The starting design was a helical minibinder of 63 residues, and the calculation could not settle on how it sat against its target, biphenyl 2,3-dioxygenase from Gammaproteobacteria. All structures and binding effects described here were computed, and none was measured.

Target sequence: MDITITTNPSEQDVKDIRDGVIQHNLSKLGEVFFTDFACFTYYADGTKSGGLTGEILGQWLSIKFLWVDSESKGQGIGSKLLRQAELFALEHNCHSSLLDTFSFQARPFYERHGYQVEMTLRQHPIPTSERYFMTKTLSS

Starting binder sequence: QPRRELLLEAVEDLEEAAAASGDGKLSESEVQEFLRYVRIAQRYADPEVAAEIERRFTPLVPQ

Computed backbone of the complex, before any changes:
């Protein structure tokens, strides 16, 4: 058996591996709800001033990205995007939310919104920084 | 309760939007957002939260 490494895998090759894992997971979990979603804010000219992407798997929300353009900061846009994602999760029977963030990003923002650190990766991605995995209970 | 706080903060955002508008009323899309929050409260939170949202909603609806 010859195993070779590539640093330039095709999108289809990566998808084939991902689909194999998904098929195994479905065989163990049965039917479980899954969706990706996003919400956005815009300037008057129609360009984006911010956005959030996330996914729901079963009863868990995962926040993937949250971005607010620097020229629109200070207007509570990040809080409004996060709140809308959490309300969407409640509509889909989620009880909890998960995200990760770096020490140089917005941990205090997430803490103000009720997220708590569950795990810290030290020296990640570089020796002077950390990565936090954070959760919040949405319904209890 | 996380659900109560989340819903009431969302309602406050819509009330602020109405107060900042020229006529003190919600836009059509903002009315749909209030109705969404009422539905969430009815299905996933206390009846008292739903009733409070409905009372705050009524004066903000355009004629």
């Amino acid at each position: 058996m010859d195993i070779t490494i590539t640093t330039n895998p095709s999108e289809q090759d990566v998808k084939d591996i991902r689909d194999g894992v998904i098929q195994h997971n479905l065989s163990k979990l049965g039917e479980v709800f899954f969706t990706d979603f996003a919400c956005f804010t815009y300037y008057a000219d129609g360009t984006k001033s911010g956005g959030l992407t996330g996914e729901i798997l079963g009863q868990w929300l995962s926040i993937k990205f949250l971005w607010v353009d620097s020229e629109s900061k200070g207007q509570g846009i990040g809080s409004k995007l996060l709140r809308q994602a959490e309300l969407f999760a409640l509509e889909h029977n989620c009880h909890s939310s998960l995200l990760d963030t770096f020490s140089f990003q917005a941990r205090p923002f997430y803490e103000r919104h009720g997220y708590q650190v569950e795990m810290t990766l030290r020296q990640h991605p570089i020796p002077t920084s950390e990565r936090y995995f954070m959760t919040k209970t949405l319904s209890s | 309760q996380p659900r109560r706080e989340l819903l009431l903060e969302a309602v406050e955002d819509l009330e602020e939007a109405a107060a900042a508008s020229g006529d003190g009323k919600l836009s059509e899309s903002e009315v749909q957002e209030f109705l969404r929050y009422v539905r969430i409260a009815q299905r996933y939170a206390d009846p008292e939260v739903a009733a409070e949202i409905e009372r705050r909603f009524t004066p903000l609806v355009p004629q």

Each trial made one or more swaps in the incumbent, the best design up to that point, and was judged against it. Swaps always refer to the binder, and target residues are identified as such.

Trial 1 made D13Y+R36D, and predicted affinity fell. The swaps replaced an acid in the first helix with an aromatic ring and reversed a positive charge in the second helix. Neither design could be placed reliably on the target, so no particular contact could be blamed.

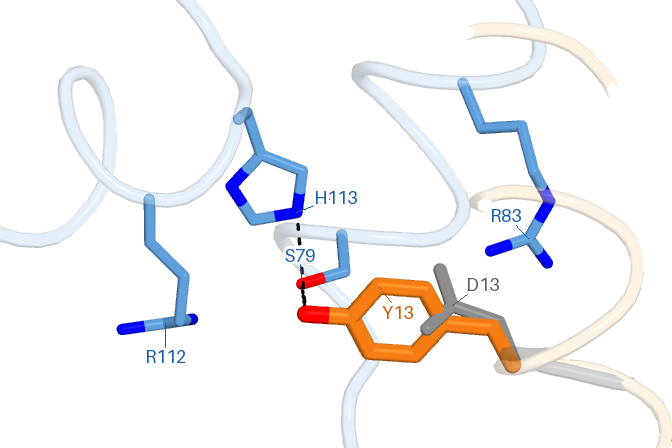
D13Y near target S79, R83, R112 and H113, with the old binder laid onto the new pose; close-ups show old side chains in gray, new ones in orange and target residues in blue. Throughout, dashed lines are the polar contacts of just the one model drawn; a bond that most other predictions lack is treated as absent in the text.

In trial 2, A10W was disfavored by the calculation. A methyl group in the first helix became a bulky indole, which needs much more room. The binder's placement remained uncertain, leaving the cause of the decline open.

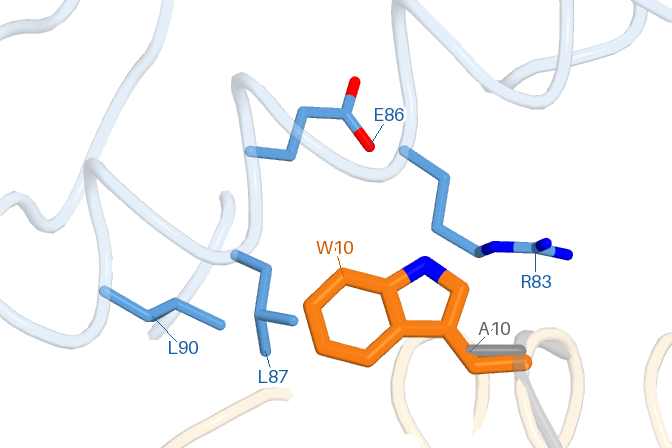
A10W with target R83, E86, L87 and L90, the old binder superimposed on the new pose.

With P2I+Y37R in trial 3, predicted binding was reduced. The first helix lost the proline at its start, and the second exchanged an aromatic side chain for a flexible, positively charged one. Again there was no dependable pose to interpret, and the starting design remained the incumbent.

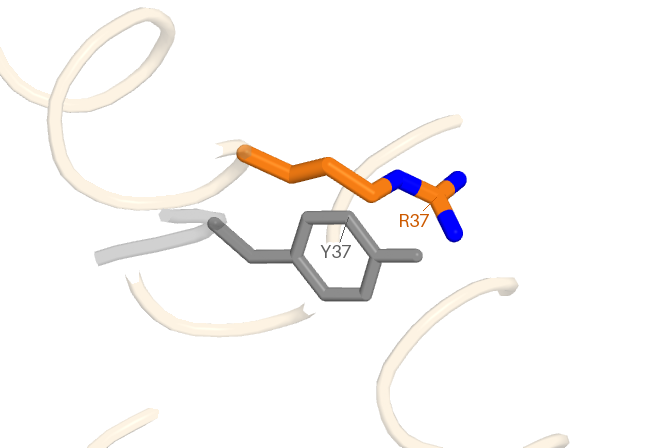
Y37R with the old binder laid onto the new pose and no target residue near enough to draw.

Trial 4 made F57L, and predicted affinity rose sharply. The binder now had a defined pose, with its first two helices against the target helix that carries R83, L87 and E91. Yet L57, in the third helix, made no lasting contact with the target. The benefit was presumably indirect, perhaps because the smaller leucine let the binder's helices fit together in a shape better suited to the site. This variant became the incumbent.

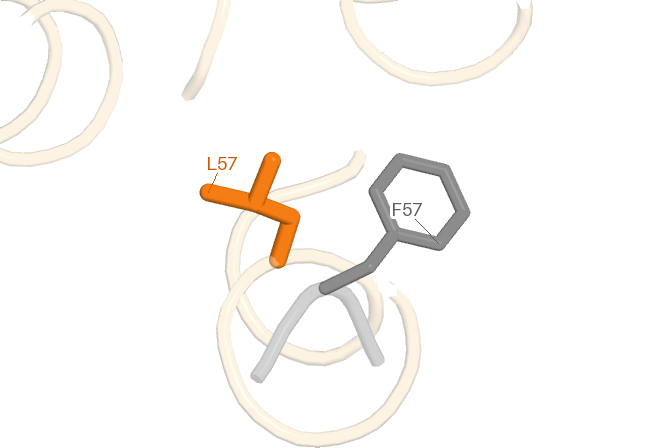
F57L in the binder's third helix, with no target residue within drawing distance.

E9W, in trial 5, was strongly disfavored by the calculation. In the first helix, E9 had lain against target R83 and formed a salt bridge with it. Tryptophan still touched that arginine but could not pair with its charge, and binder A10 lost its own contact with it. A new hydrogen bond from binder R3 to the backbone of target S139 did not compensate. The result suggested that an opposite charge mattered more here than a broad surface.

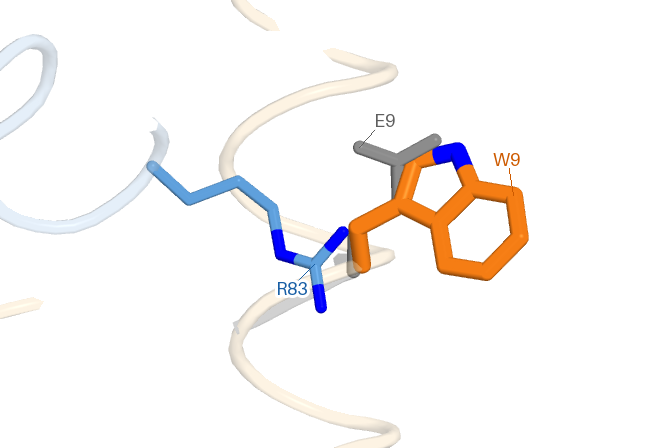
E9W beside target R83.

Trial 6 combined L6K+Y44G, and predicted binding was greatly reduced. L6 in the first helix had nestled among target R83, E86 and L87. Y44 in the second had rested on target L90 and S139 while hydrogen bonding to the backbone of that leucine. The variant had no reliable pose. Putting a charge at the first position and removing the side chain at the second could each have undermined the nonpolar packing, and their effects could not be separated.

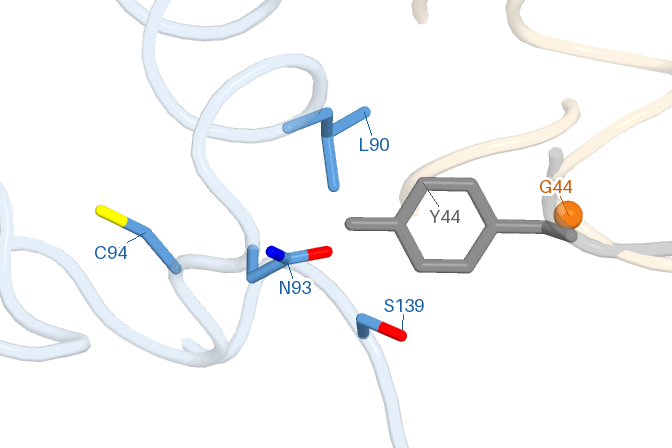
Y44G with target L90, N93, C94 and S139, the variant laid onto the earlier design's pose.

In trial 7, R36I caused a steep fall in predicted affinity. From the second helix, R36 had hydrogen bonded to target Q84 and lain along target E91, forming a salt bridge with it. With isoleucine there, the calculation no longer placed the binder with confidence. A short, branched hydrocarbon can supply neither polar interaction, so this single swap pointed to the arginine's reach, charge and hydrogen bonding as an anchor for the interface.

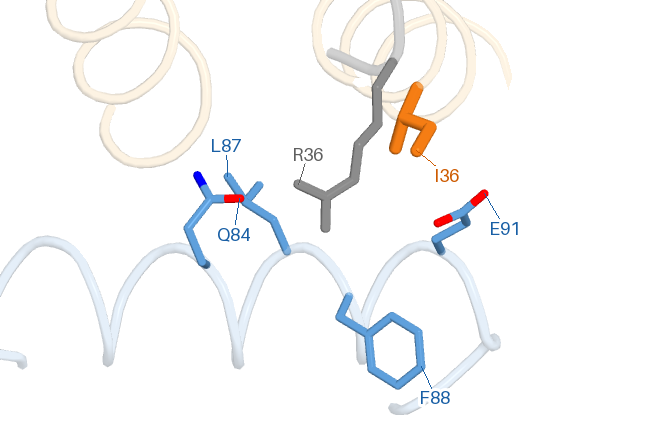
R36I among target Q84, L87, F88 and E91.

Trial 8 paired E9Y+R36N, which the calculation heavily disfavored. The swaps removed the charges behind the salt bridges to target R83 and E91, and the pose became uncertain. Tyrosine and asparagine can both form hydrogen bonds, but neutral polar groups were apparently no substitute for the charged pair. How much each swap contributed was unresolved.

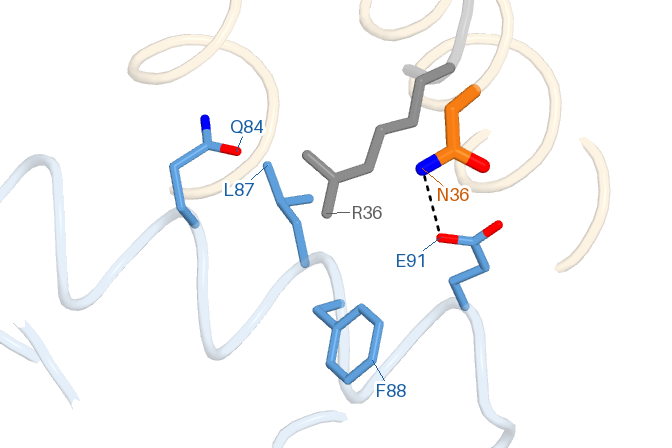
R36N with target Q84, L87, F88 and E91.

For E9D+A10I in trial 9, predicted affinity fell a long way. Both original residues had touched target R83, with E9 supplying a salt bridge, and the variant could not be positioned dependably. Aspartate kept the negative charge on a shorter side chain, while isoleucine added branched bulk next door. Lost reach, crowding or a less stable helix were all plausible causes, since both new residues suit helices less well than those they replaced.

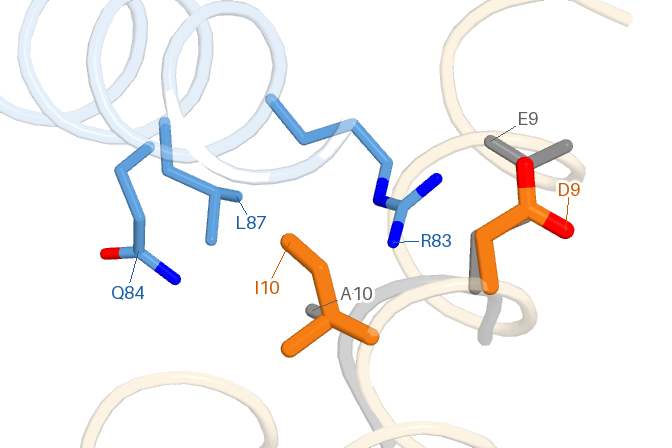
E9D+A10I near target R83, Q84 and L87.

Trial 10 made A10L+S29E, and predicted binding was reduced. L10 kept the contact with target R83 and extended to target L87, while position 29 in the second helix had no consistent partner before or after. Binder R3 gained hydrogen bonds to the backbone of target S139 and S140, and binder E33 bonded to target Q84. However, binder L6 and L7 both lost their hold on target L87, and binder R36 no longer lay against target E91. The larger residue at position 10 may have displaced packing more useful than what it added, though the extra negative charge could also have contributed.

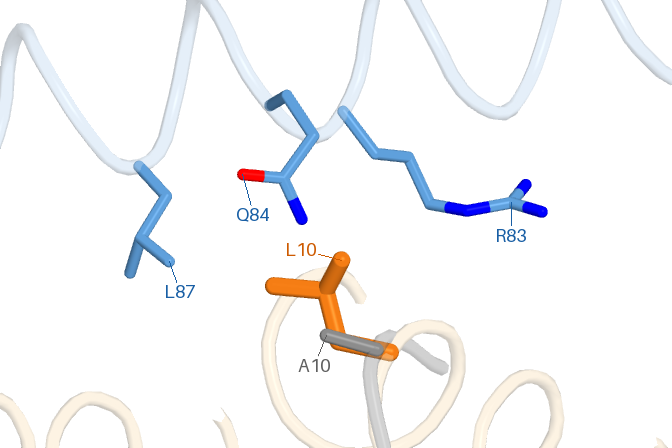
A10L alongside target R83, Q84 and L87.

Trial 11 made R43K, and predicted binding was improved. Near the end of the second helix, arginine had hydrogen bonded to target N93. Lysine preserved that bond and also settled against target E91, although binder A10 lost touch with target R83. The slimmer side chain probably fitted this spot better while keeping a positive charge near the acid. R43K joined F57L in the incumbent.

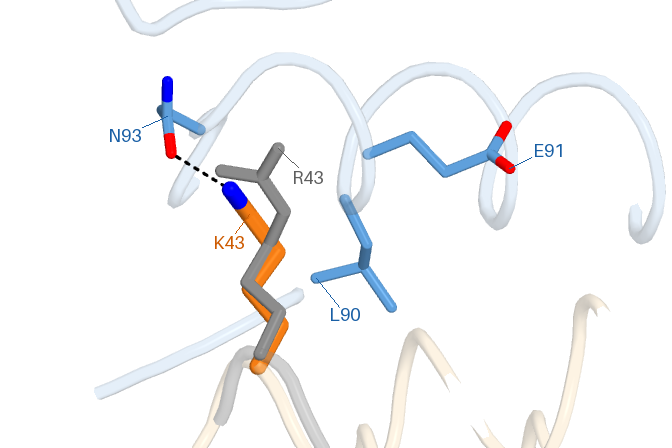
R43K with target L90, E91 and N93.

With K43N in trial 12, predicted affinity fell. Asparagine maintained neither the packing against target E91 nor the hydrogen bond to target N93, and a new contact between binder L6 and target L90 did not make up the difference. The neutral amide was likely too short to reach the lysine's partners.

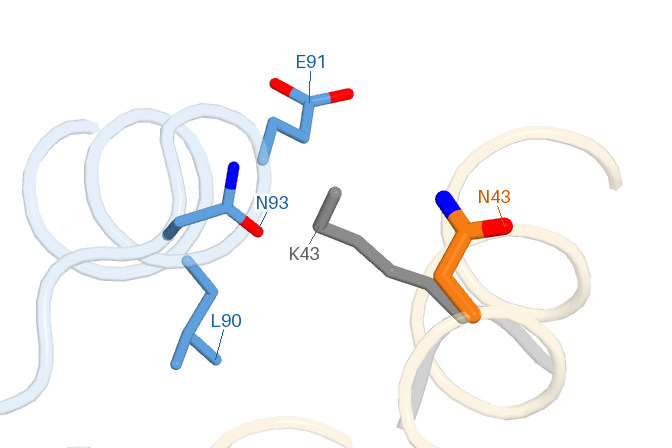
K43N shown with target L90, E91 and N93.

L6N followed in trial 13 and was strongly disfavored by the calculation. Leucine had packed against target R83, E86 and L87, whereas asparagine packed only against the last of these and hydrogen bonded to the glutamate. Binder I40 also came away from target L90, and binder R3 traded its hydrogen bond to target S139 for bonds to the backbone of target S139 and S140. Position 6 appeared to need a hydrophobic side chain despite its charged neighbors, whose carbon stems offer nonpolar surface of their own.

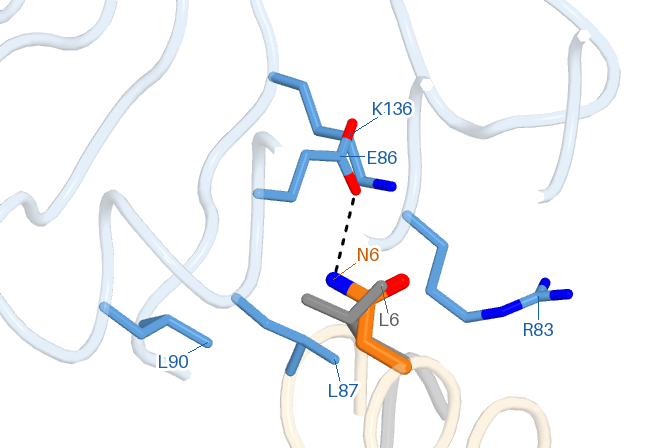
L6N among target R83, E86, L87, L90 and K136.

Trial 14 introduced D13T+Y44F, and predicted binding was sharply reduced. Threonine still touched target K80, but offered target R83 a hydrogen bond in place of the aspartate's salt bridge. Binder E9 lost its packing and salt bridge with that arginine too. Phenylalanine stayed on target L90 but lacked the hydroxyl to bond to its backbone. New contacts from binder L6 to target L90 and from binder A10 to target R83 were not enough. Either the lost charge pairing or the missing hydroxyl could have driven the decline, or both together.

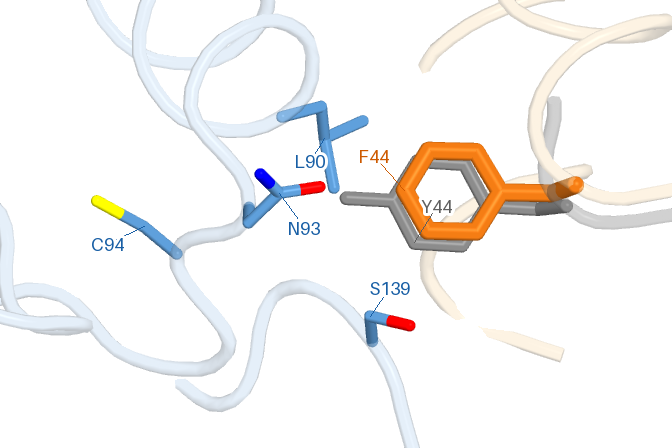
Y44F beside target L90, N93, C94 and S139.

In trial 15, K43Y brought a large fall in predicted affinity. Tyrosine kept a hydrogen bond to target N93 but gave up the contact with target E91, while binder L6 gained one with target L90. Losing the positive charge near the glutamate may have hurt. The contacts did not explain why the penalty exceeded that for asparagine, though the rigid ring may have been harder to accommodate.

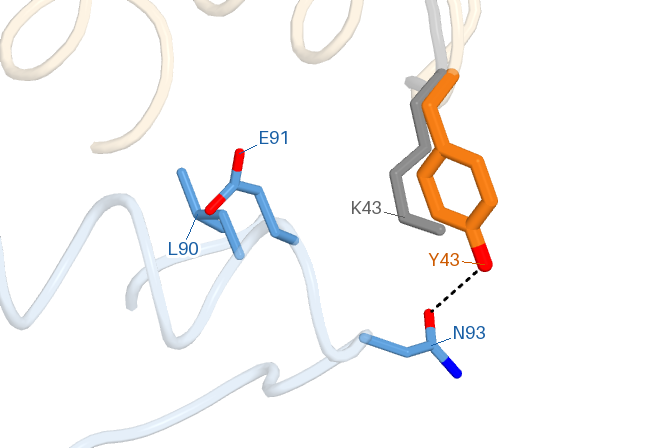
K43Y near target L90, E91 and N93.

Trial 16 combined V11A+A45K, which the calculation favored. Neither position 11 in the first helix nor position 45 in the loop after the second engaged the target steadily, before or after, so direct contacts gave no explanation. Alanine may have steadied the helix, or lysine may have helped the charge balance of an acidic binder, but neither swap was tested alone. Both were carried into the incumbent.

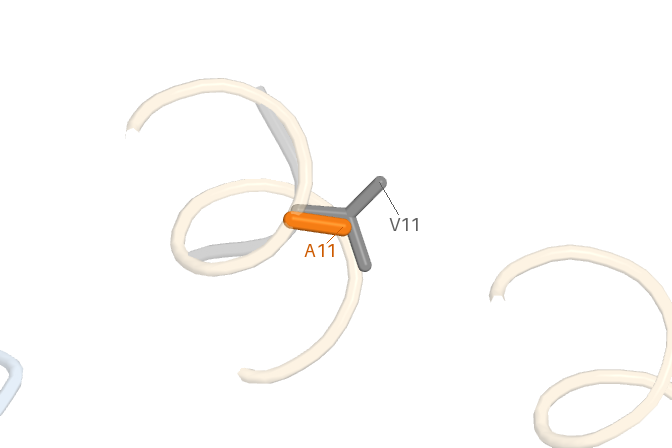
V11A in the binder's first helix, with no target residue close enough to show.

Trial 17 made D13Y+E16R, and predicted binding was greatly reduced. D13 had touched target K80 and formed a salt bridge with target R83, whereas tyrosine only leaned on the arginine. E16 had just grazed target K80, and R16 found no regular partner. Binder L7 also lost its contact with target L87, and binder Y37 its hydrogen bond to target Q84. Removing both acids and adding a positive charge probably made the first helix a poor match for this basic patch, although neither swap could be singled out.

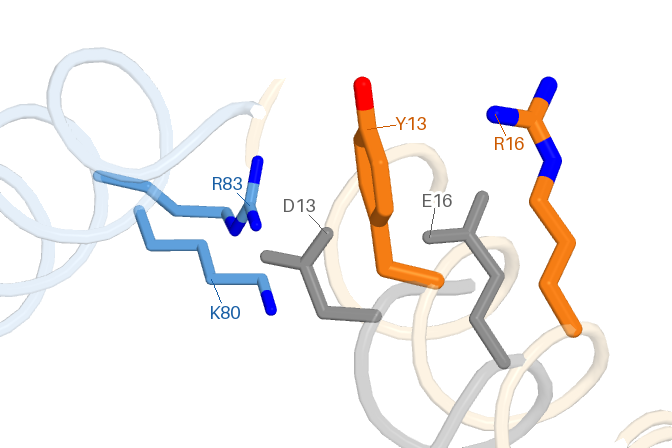
D13Y+E16R with target K80 and R83.

The best design overall was the incumbent from trial 16, carrying V11A+R43K+A45K+F57L. Its predicted binding was greatly improved over the start, and its interface was modelled with confidence.

Final binder sequence: QPRRELLLEAAEDLEEAAAASGDGKLSESEVQEFLRYVRIAQKYKDPEVAAEIERRLTPLVPQ

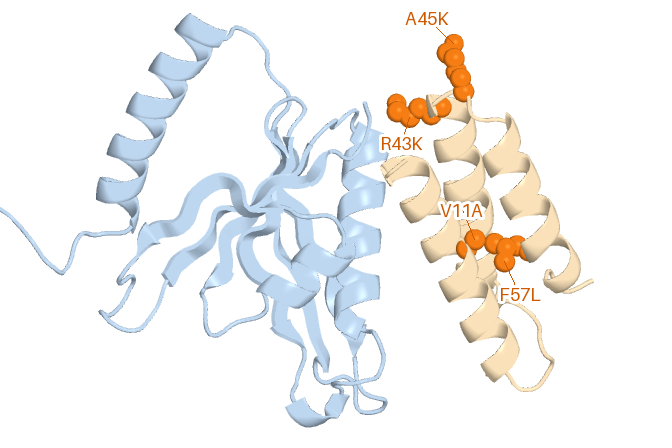
The whole final complex, with the target in pale blue, the binder in pale orange and the side chains that differ from the start as orange spheres.

Taken together, the predictions favored a binder that covered target L87 and L90 with nonpolar side chains and matched the charges on either side. Binder L6, L7, Y37, I40 and Y44 formed that center, with the clearest evidence for leucine at position 6. The tyrosines also supplied hydrogen bonds, Y37 to target Q84 and Y44 to the backbone of target L90. At the edge, binder R3 rested on target L90 and bonded to target L138 and S139. R3, L7 and I40 were never swapped, so their roles were read from the model alone.

On the basic side, the predictions favored acids, with binder E9 and D13 paired to target R83 and D13 also touching target K80. On the acidic side they favored long, positive side chains: arginine at 36 to span target Q84 and E91, and lysine at 43 to reach target E91 and N93. Away from the interface, they preferred leucine to phenylalanine at 57 and favored A11 and K45 as a pair.

The changes to avoid, as predicted, were a polar residue at 6, loss of charge at 9, 36 or 43, and, on less direct evidence, loss of the acid at 13, removal of the tyrosine at 44 or added bulk at 10. Extra hydrogen bonds to the target's tail did not rescue any variant that had given up central packing or a salt bridge.